The target is eukaryotic ribosomal protein L23, part of the large ribosomal subunit. Its site combines helices, strands and loops, with hydrophobic side chains among charged ones.

Target sequence: MDKYRIVRHPLTTEHAMKKIEDHNTLVFVCDNRASKPQIKKAVKQLYNVDCIKVNTLIRTDGLKKAYVKLKSEDDALEVANAIGII

Starting nanobody: QVQLQESGGGLEQPGGSLRLSCATSGVLSSLHLVGWYRQAPGKQRELVATFVPDGAIMYADFVEGRFTISRDNAKNTVYLQMNGLRPEDTAVYYCHALRISSPRKRYDAYWGQGTQVTVSS

Modelled complex:
């Protein structure tokens, strides 16, 4: 599996924005076959952040939504601003 | 400090093509991310395509194979070839670069001023 197909793009919905602000969590669309360890590794490579946990669900369109909670040393709001999603 | 200047935007008909260019004042290979975002009126800015570490490329799902990002390291220039244009591709397209400094993990984001792409029937 191509590692950059693991994480497809960040989400910028209102709910995703609340996760950034309230829960230090970035939200991504991922390949439906991507595992949580693969997502953690891909997000580290993409944005140089460390994750304490990854929660996933399958969207109705068949893609996977991932909630990536960052360690307290990393700031999801700072990352979101830097990568242009807010 | 990296300066970014976009060019190549314009008016096209559905199904048409445009090639966007982004000249950078810095060395492309030193950037953690470099690519393209877009923002349509009243909408949030969204990723279109970006180079990521290890030479890989990330595309947004809406691209659906219609756009191709490329770069010329000798010219420090990034391109976006846009084919199969649709009215919903109408937006200001921004070049974006991200440098992440070590060891303090400082994020330095850079944006161009944008180039307008308009697709009308």

Numbering runs sequentially along each chain. All structures and outcomes here are predictions, with no measured affinity behind them.

## Candidate 1

The binder's D54 forms a salt bridge with target K3, while its Y107 hydrogen-bonds to the Y47 and N48 backbone and rests on E78, V79 and A82. What do D54L and Y107W do?

Result: A predicted loss. L54 only grazes target Q45, and W107 reaches V49 and D74 but gives up A82 and the N48 bond. Either mutation could be responsible.

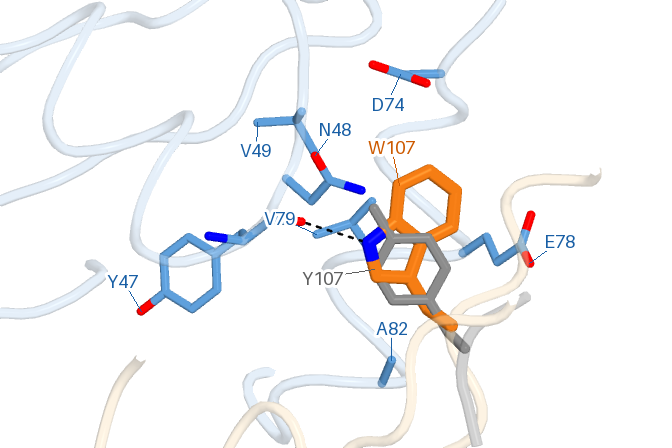
Y107W near target Y47, N48 and E78, with the old side chain gray, the new orange and target residues blue. Throughout, dashed lines are the polar contacts of just the one model drawn; the text follows the consensus of the predictions, so the two can differ.

## Candidate 2

Binder Y59, in CDR2, just brushes target R8. How does Y59E fare?

Result: The prediction is essentially unchanged, so Y59 stays. E59 pairs with target K3, but binder Q44 loses its hydrogen bond to T12, perhaps offsetting that.

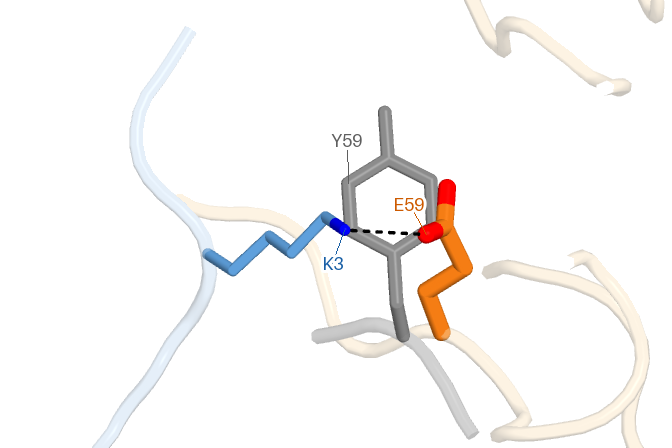
Y59E beside target K3.

## Candidate 3

In CDR1, binder L33 lies against target Y47; in CDR3, R99 has no steady partner. What follows from L33F and R99T?

Result: The modelled interface improves, and both mutations are kept. F33 covers target L46 and Y47, while T99 makes no steady contact. Binder R45 gains hydrogen bonds to the G84 and I86 backbone, though three others disappear. The broader ring plausibly suits this hydrophobic patch, but its effect is not isolated.

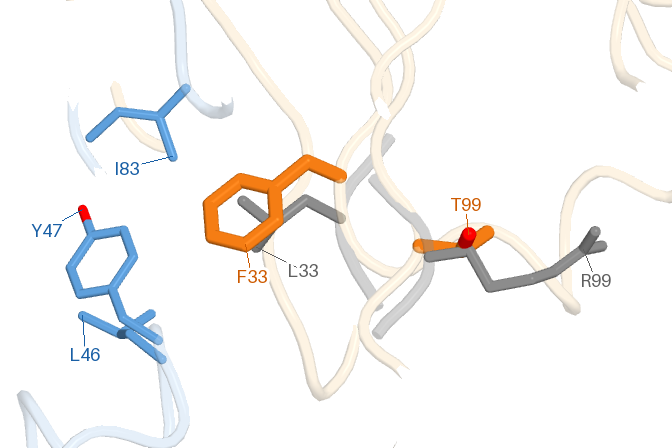
L33F and R99T, with target L46, Y47 and I83.

## Candidate 4

Binder Y59 now skims target H9, and R104 has no lasting contact. Where do Y59R and R104P lead?

Result: To a predicted gain, making this the best design so far. R59 lightly touches target D2, R8 and H9; P104 has no steady partner. Arginine may complement D2, or proline may stiffen CDR3.

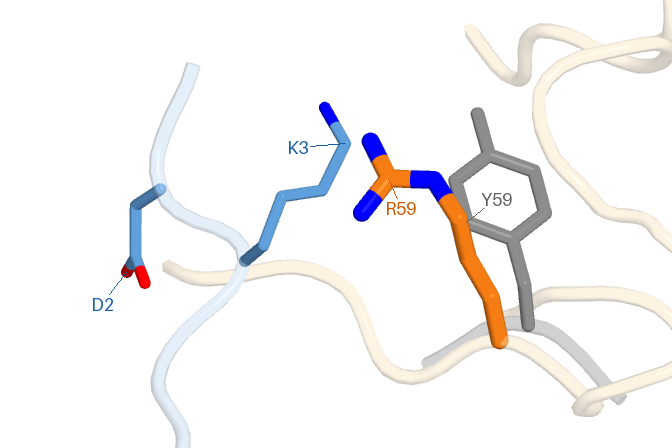
Y59R near target D2 and K3.

## Candidate 5

Binder R59 has those light contacts, and S102 grazes target N48. What about R59P with S102A?

Result: A large predicted loss. P59 only brushes target R5, and A102 has no steady contact. Proline may distort the binder's backbone here, though alanine could contribute.

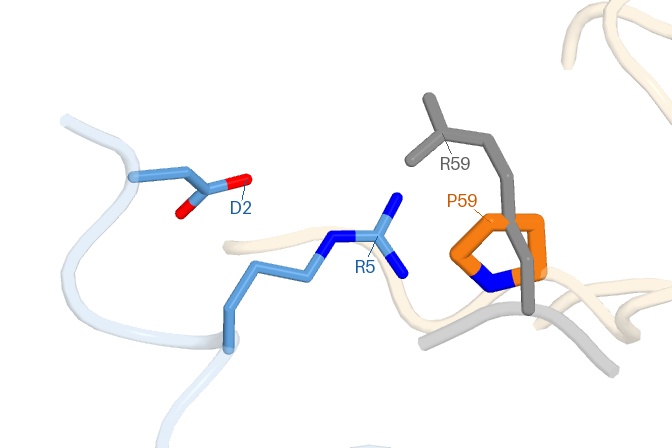
R59P near target D2 and R5.

## Candidate 6

Binder M58 sits against target R8, H9 and L46, and I100 against Y47. What happens with M58N and I100Y?

Result: The modelled interface deteriorates sharply. No reliable pose emerges, so new contacts cannot be read. Both mutations replace flexible or branched hydrophobic groups with more polar ones, a possible cause.

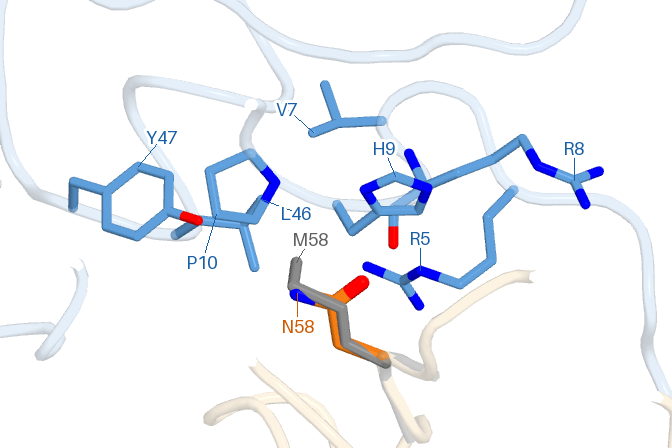
M58N laid onto the earlier design's pose, near target R8, H9 and L46.

## Candidate 7

Binder F33 covers target L46 and Y47, while R59 skims D2, R8 and H9. How do F33Q and R59Y compare?

Result: The predicted loss is large. Q33 only grazes target Y47 and I83, and Y59 brushes R8 and H9. Since tyrosine was tolerated earlier, losing the hydrophobic ring at 33 seems the likelier cause.

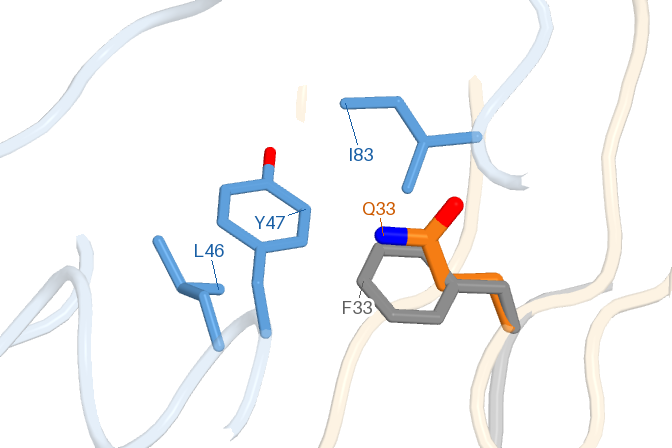
F33Q beside target L46, Y47 and I83.

## Candidate 8

Binder M58 contacts target R8, H9 and L46, with R59 loosely placed beside it. What comes of M58F and R59Q?

Result: The modelled interface deteriorates greatly. F58 adds target V7 and P10, Q59 misses D2, and binder F33 loses L46. The rigid ring may disturb neighboring packing, although R59Q could share the blame.

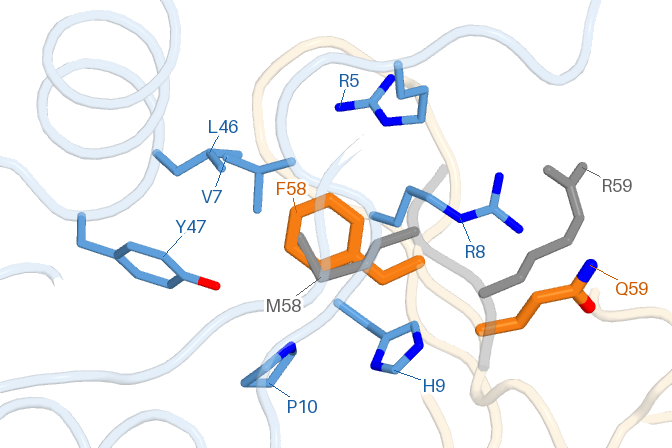
M58F and R59Q, with target V7, R8, H9, P10 and L46.

## Candidate 9

Binder Y107 bonds to the target's Y47 backbone and lies across E78, V79 and A82. What does Y107E change?

Result: A predicted loss. E107 puts negative charge near target E78, and binder K105 loses N48 and D74. Repulsion and lost ring packing probably both matter.

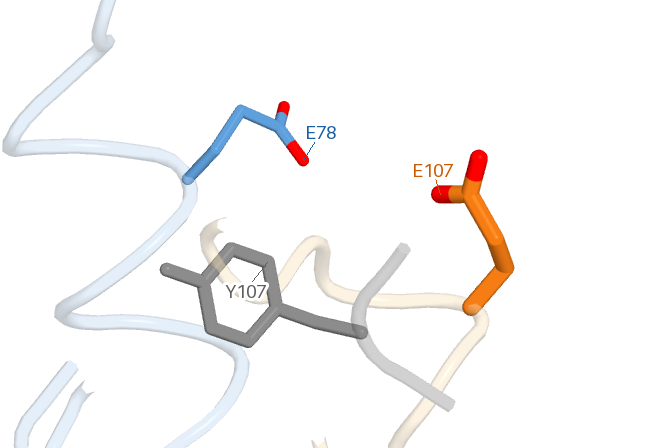
Y107E near target E78, with the old binder laid onto the new pose.

## Candidate 10

Binder H96 bonds to the target's A82 backbone and touches I83; M58 meets R8, H9 and L46. What is the effect of M58F with H96I?

Result: A steep predicted loss, with no dependable pose. Isoleucine cannot make histidine's side-chain hydrogen bond, but F58 is also suspect.

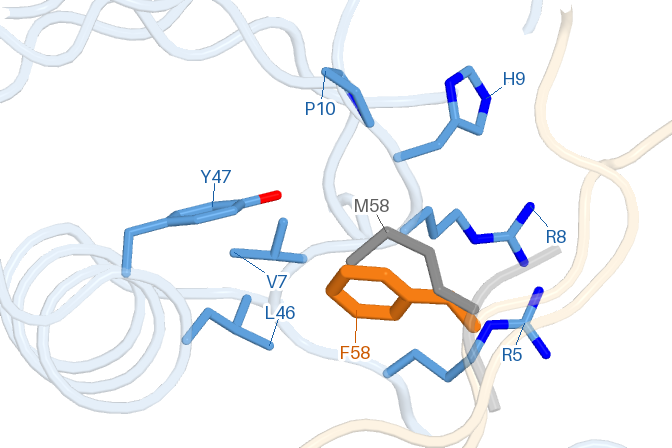
M58F near target R8, H9 and L46.

## Candidate 11

Binder I100 leans on target Y47. How does I100H perform?

Result: This mutation alone brings a large predicted loss. H100 finds no steady partner, and binder P53 loses target L46. The polar ring apparently cannot replace isoleucine's hydrophobic fit.

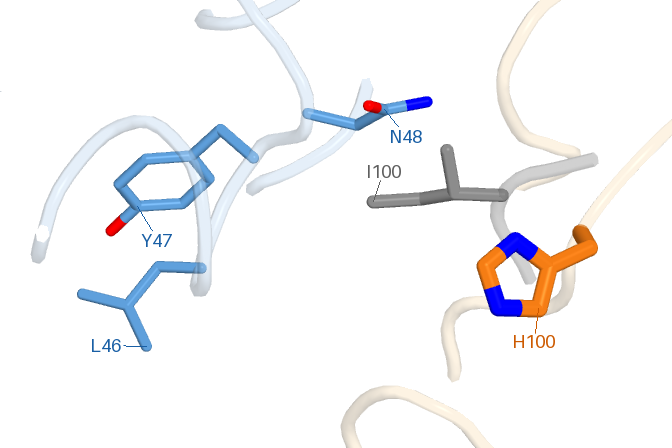
I100H near target L46, Y47 and N48.

## Candidate 12

Binder D54 now pairs with target R5, and S102 skims N48. What do D54W and S102N bring?

Result: The modelled interface deteriorates. W54 lies against target Y4 and Q45, while N102 still only skims N48. As in candidate 1, removing the salt bridge may be costly, though neither candidate tests it alone.

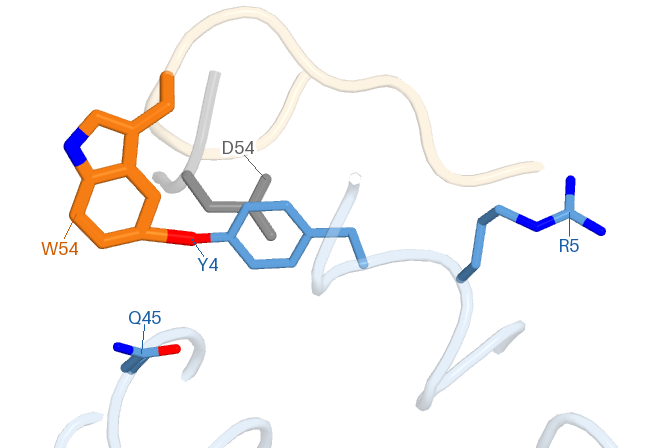
D54W among target Y4, R5 and Q45.

## Candidate 13

Binder L98 rests on target A82, and M58 on R8, H9 and L46. How does the pair M58F and L98F fare?

Result: Another large predicted loss. F58 trades target H9 for V7 and F98 adds I83, while binder Y37 stops packing against I83. Crowding is plausible. F58 has fared poorly with three different partners, which implicates it without isolating it.

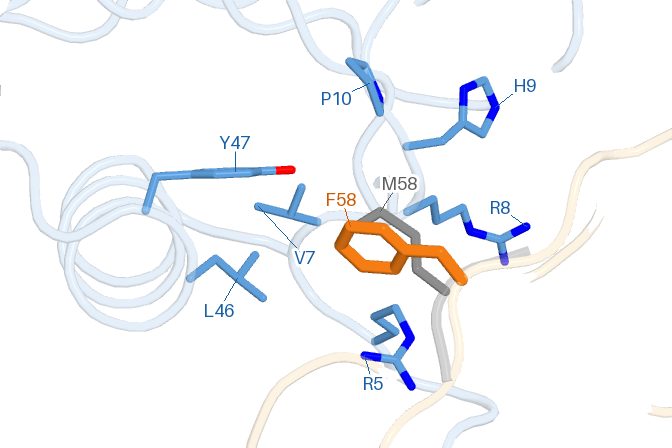
M58F near target V7, R8, H9 and L46.

## Candidate 14

Binder I100 contacts target Y47. What does I100V, one carbon smaller, do?

Result: The modelled interface deteriorates severely. V100 meets target N48 instead, and binder P53 again loses L46. Together with I100H, this suggests that reach matters as well as hydrophobicity.

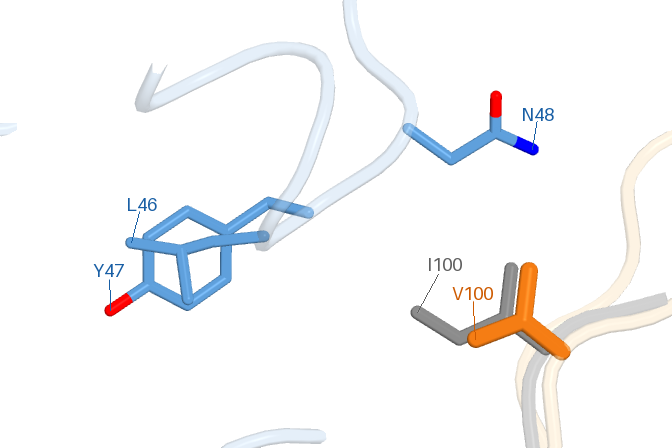
I100V near target L46, Y47 and N48.

## Candidate 15

Binder A56, in CDR2, grazes target R5. What follows from A56G?

Result: A predicted gain, and G56 is carried forward. It still grazes R5, while binder M58 loses target R8 and H9. The contacts do not explain the gain; glycine may ease the loop's turn.

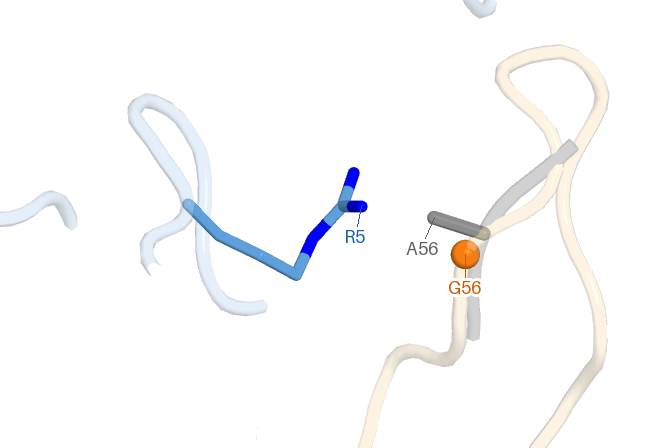
A56G beside target R5.

## Candidate 16

Binder L98 lies on target A82. What happens with L98A?

Result: The prediction holds about level, and L98 stays. A98 hardly reaches A82, but binder F33 picks up target I83, perhaps compensating.

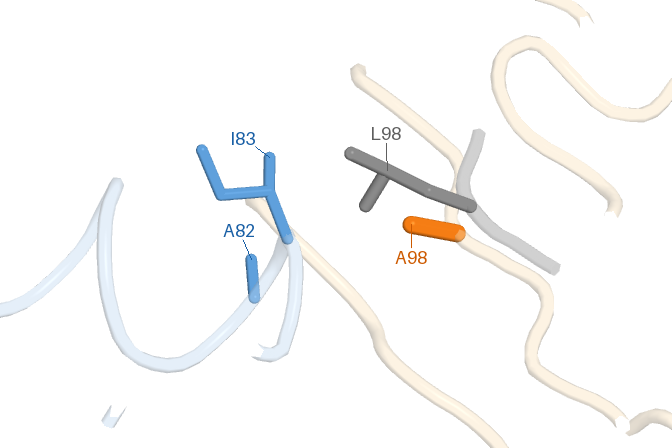
L98A near target A82 and I83.

## The overall best

Candidate 15 is the best design, carrying L33F, A56G, Y59R, R99T and R104P. It shows a large predicted gain over the start, with a confidently modelled interface in which binder R59 forms a salt bridge with target D2.

Final nanobody: QVQLQESGGGLEQPGGSLRLSCATSGVLSSLHFVGWYRQAPGKQRELVATFVPDGGIMRADFVEGRFTISRDNAKNTVYLQMNGLRPEDTAVYYCHALTISSPPKRYDAYWGQGTQVTVSS

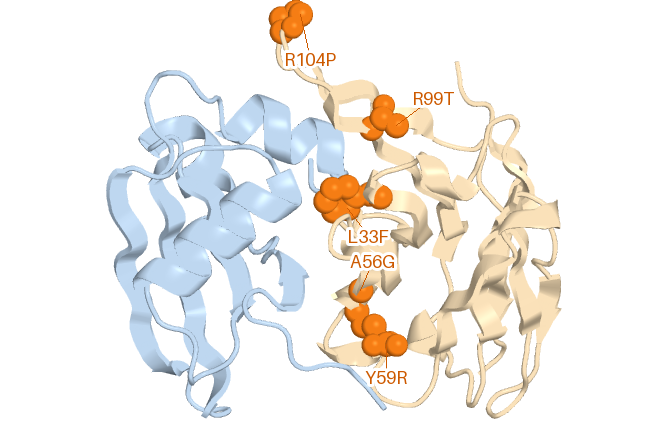
The final complex, target pale blue and binder pale orange, with side chains that differ from the start as orange spheres.

## What this target wants

The predictions favor closely fitted hydrophobic cover for target L46 and Y47, supplied by binder F33, V52, P53, M58 and I100. The evidence is clearest at 100, where neither valine nor histidine replaces isoleucine.

Binder Y107 lies across target E78, V79 and A82, and it joins Y37, R45, H96 and K105 in hydrogen-bonding to the target's backbone. Complementary charges surround these contacts: binder D54 with target R5, R59 with D2, and K105 with D74. Glycine is favored at binder position 56, while 98 tolerates a smaller side chain.

The predictions argue against negative charge at binder position 107 and, less certainly because the mutations came in pairs, against a polar residue at 33, an aromatic ring at 58, proline at 59 or losing the acid at 54. Added contacts alone do not ensure a predicted gain.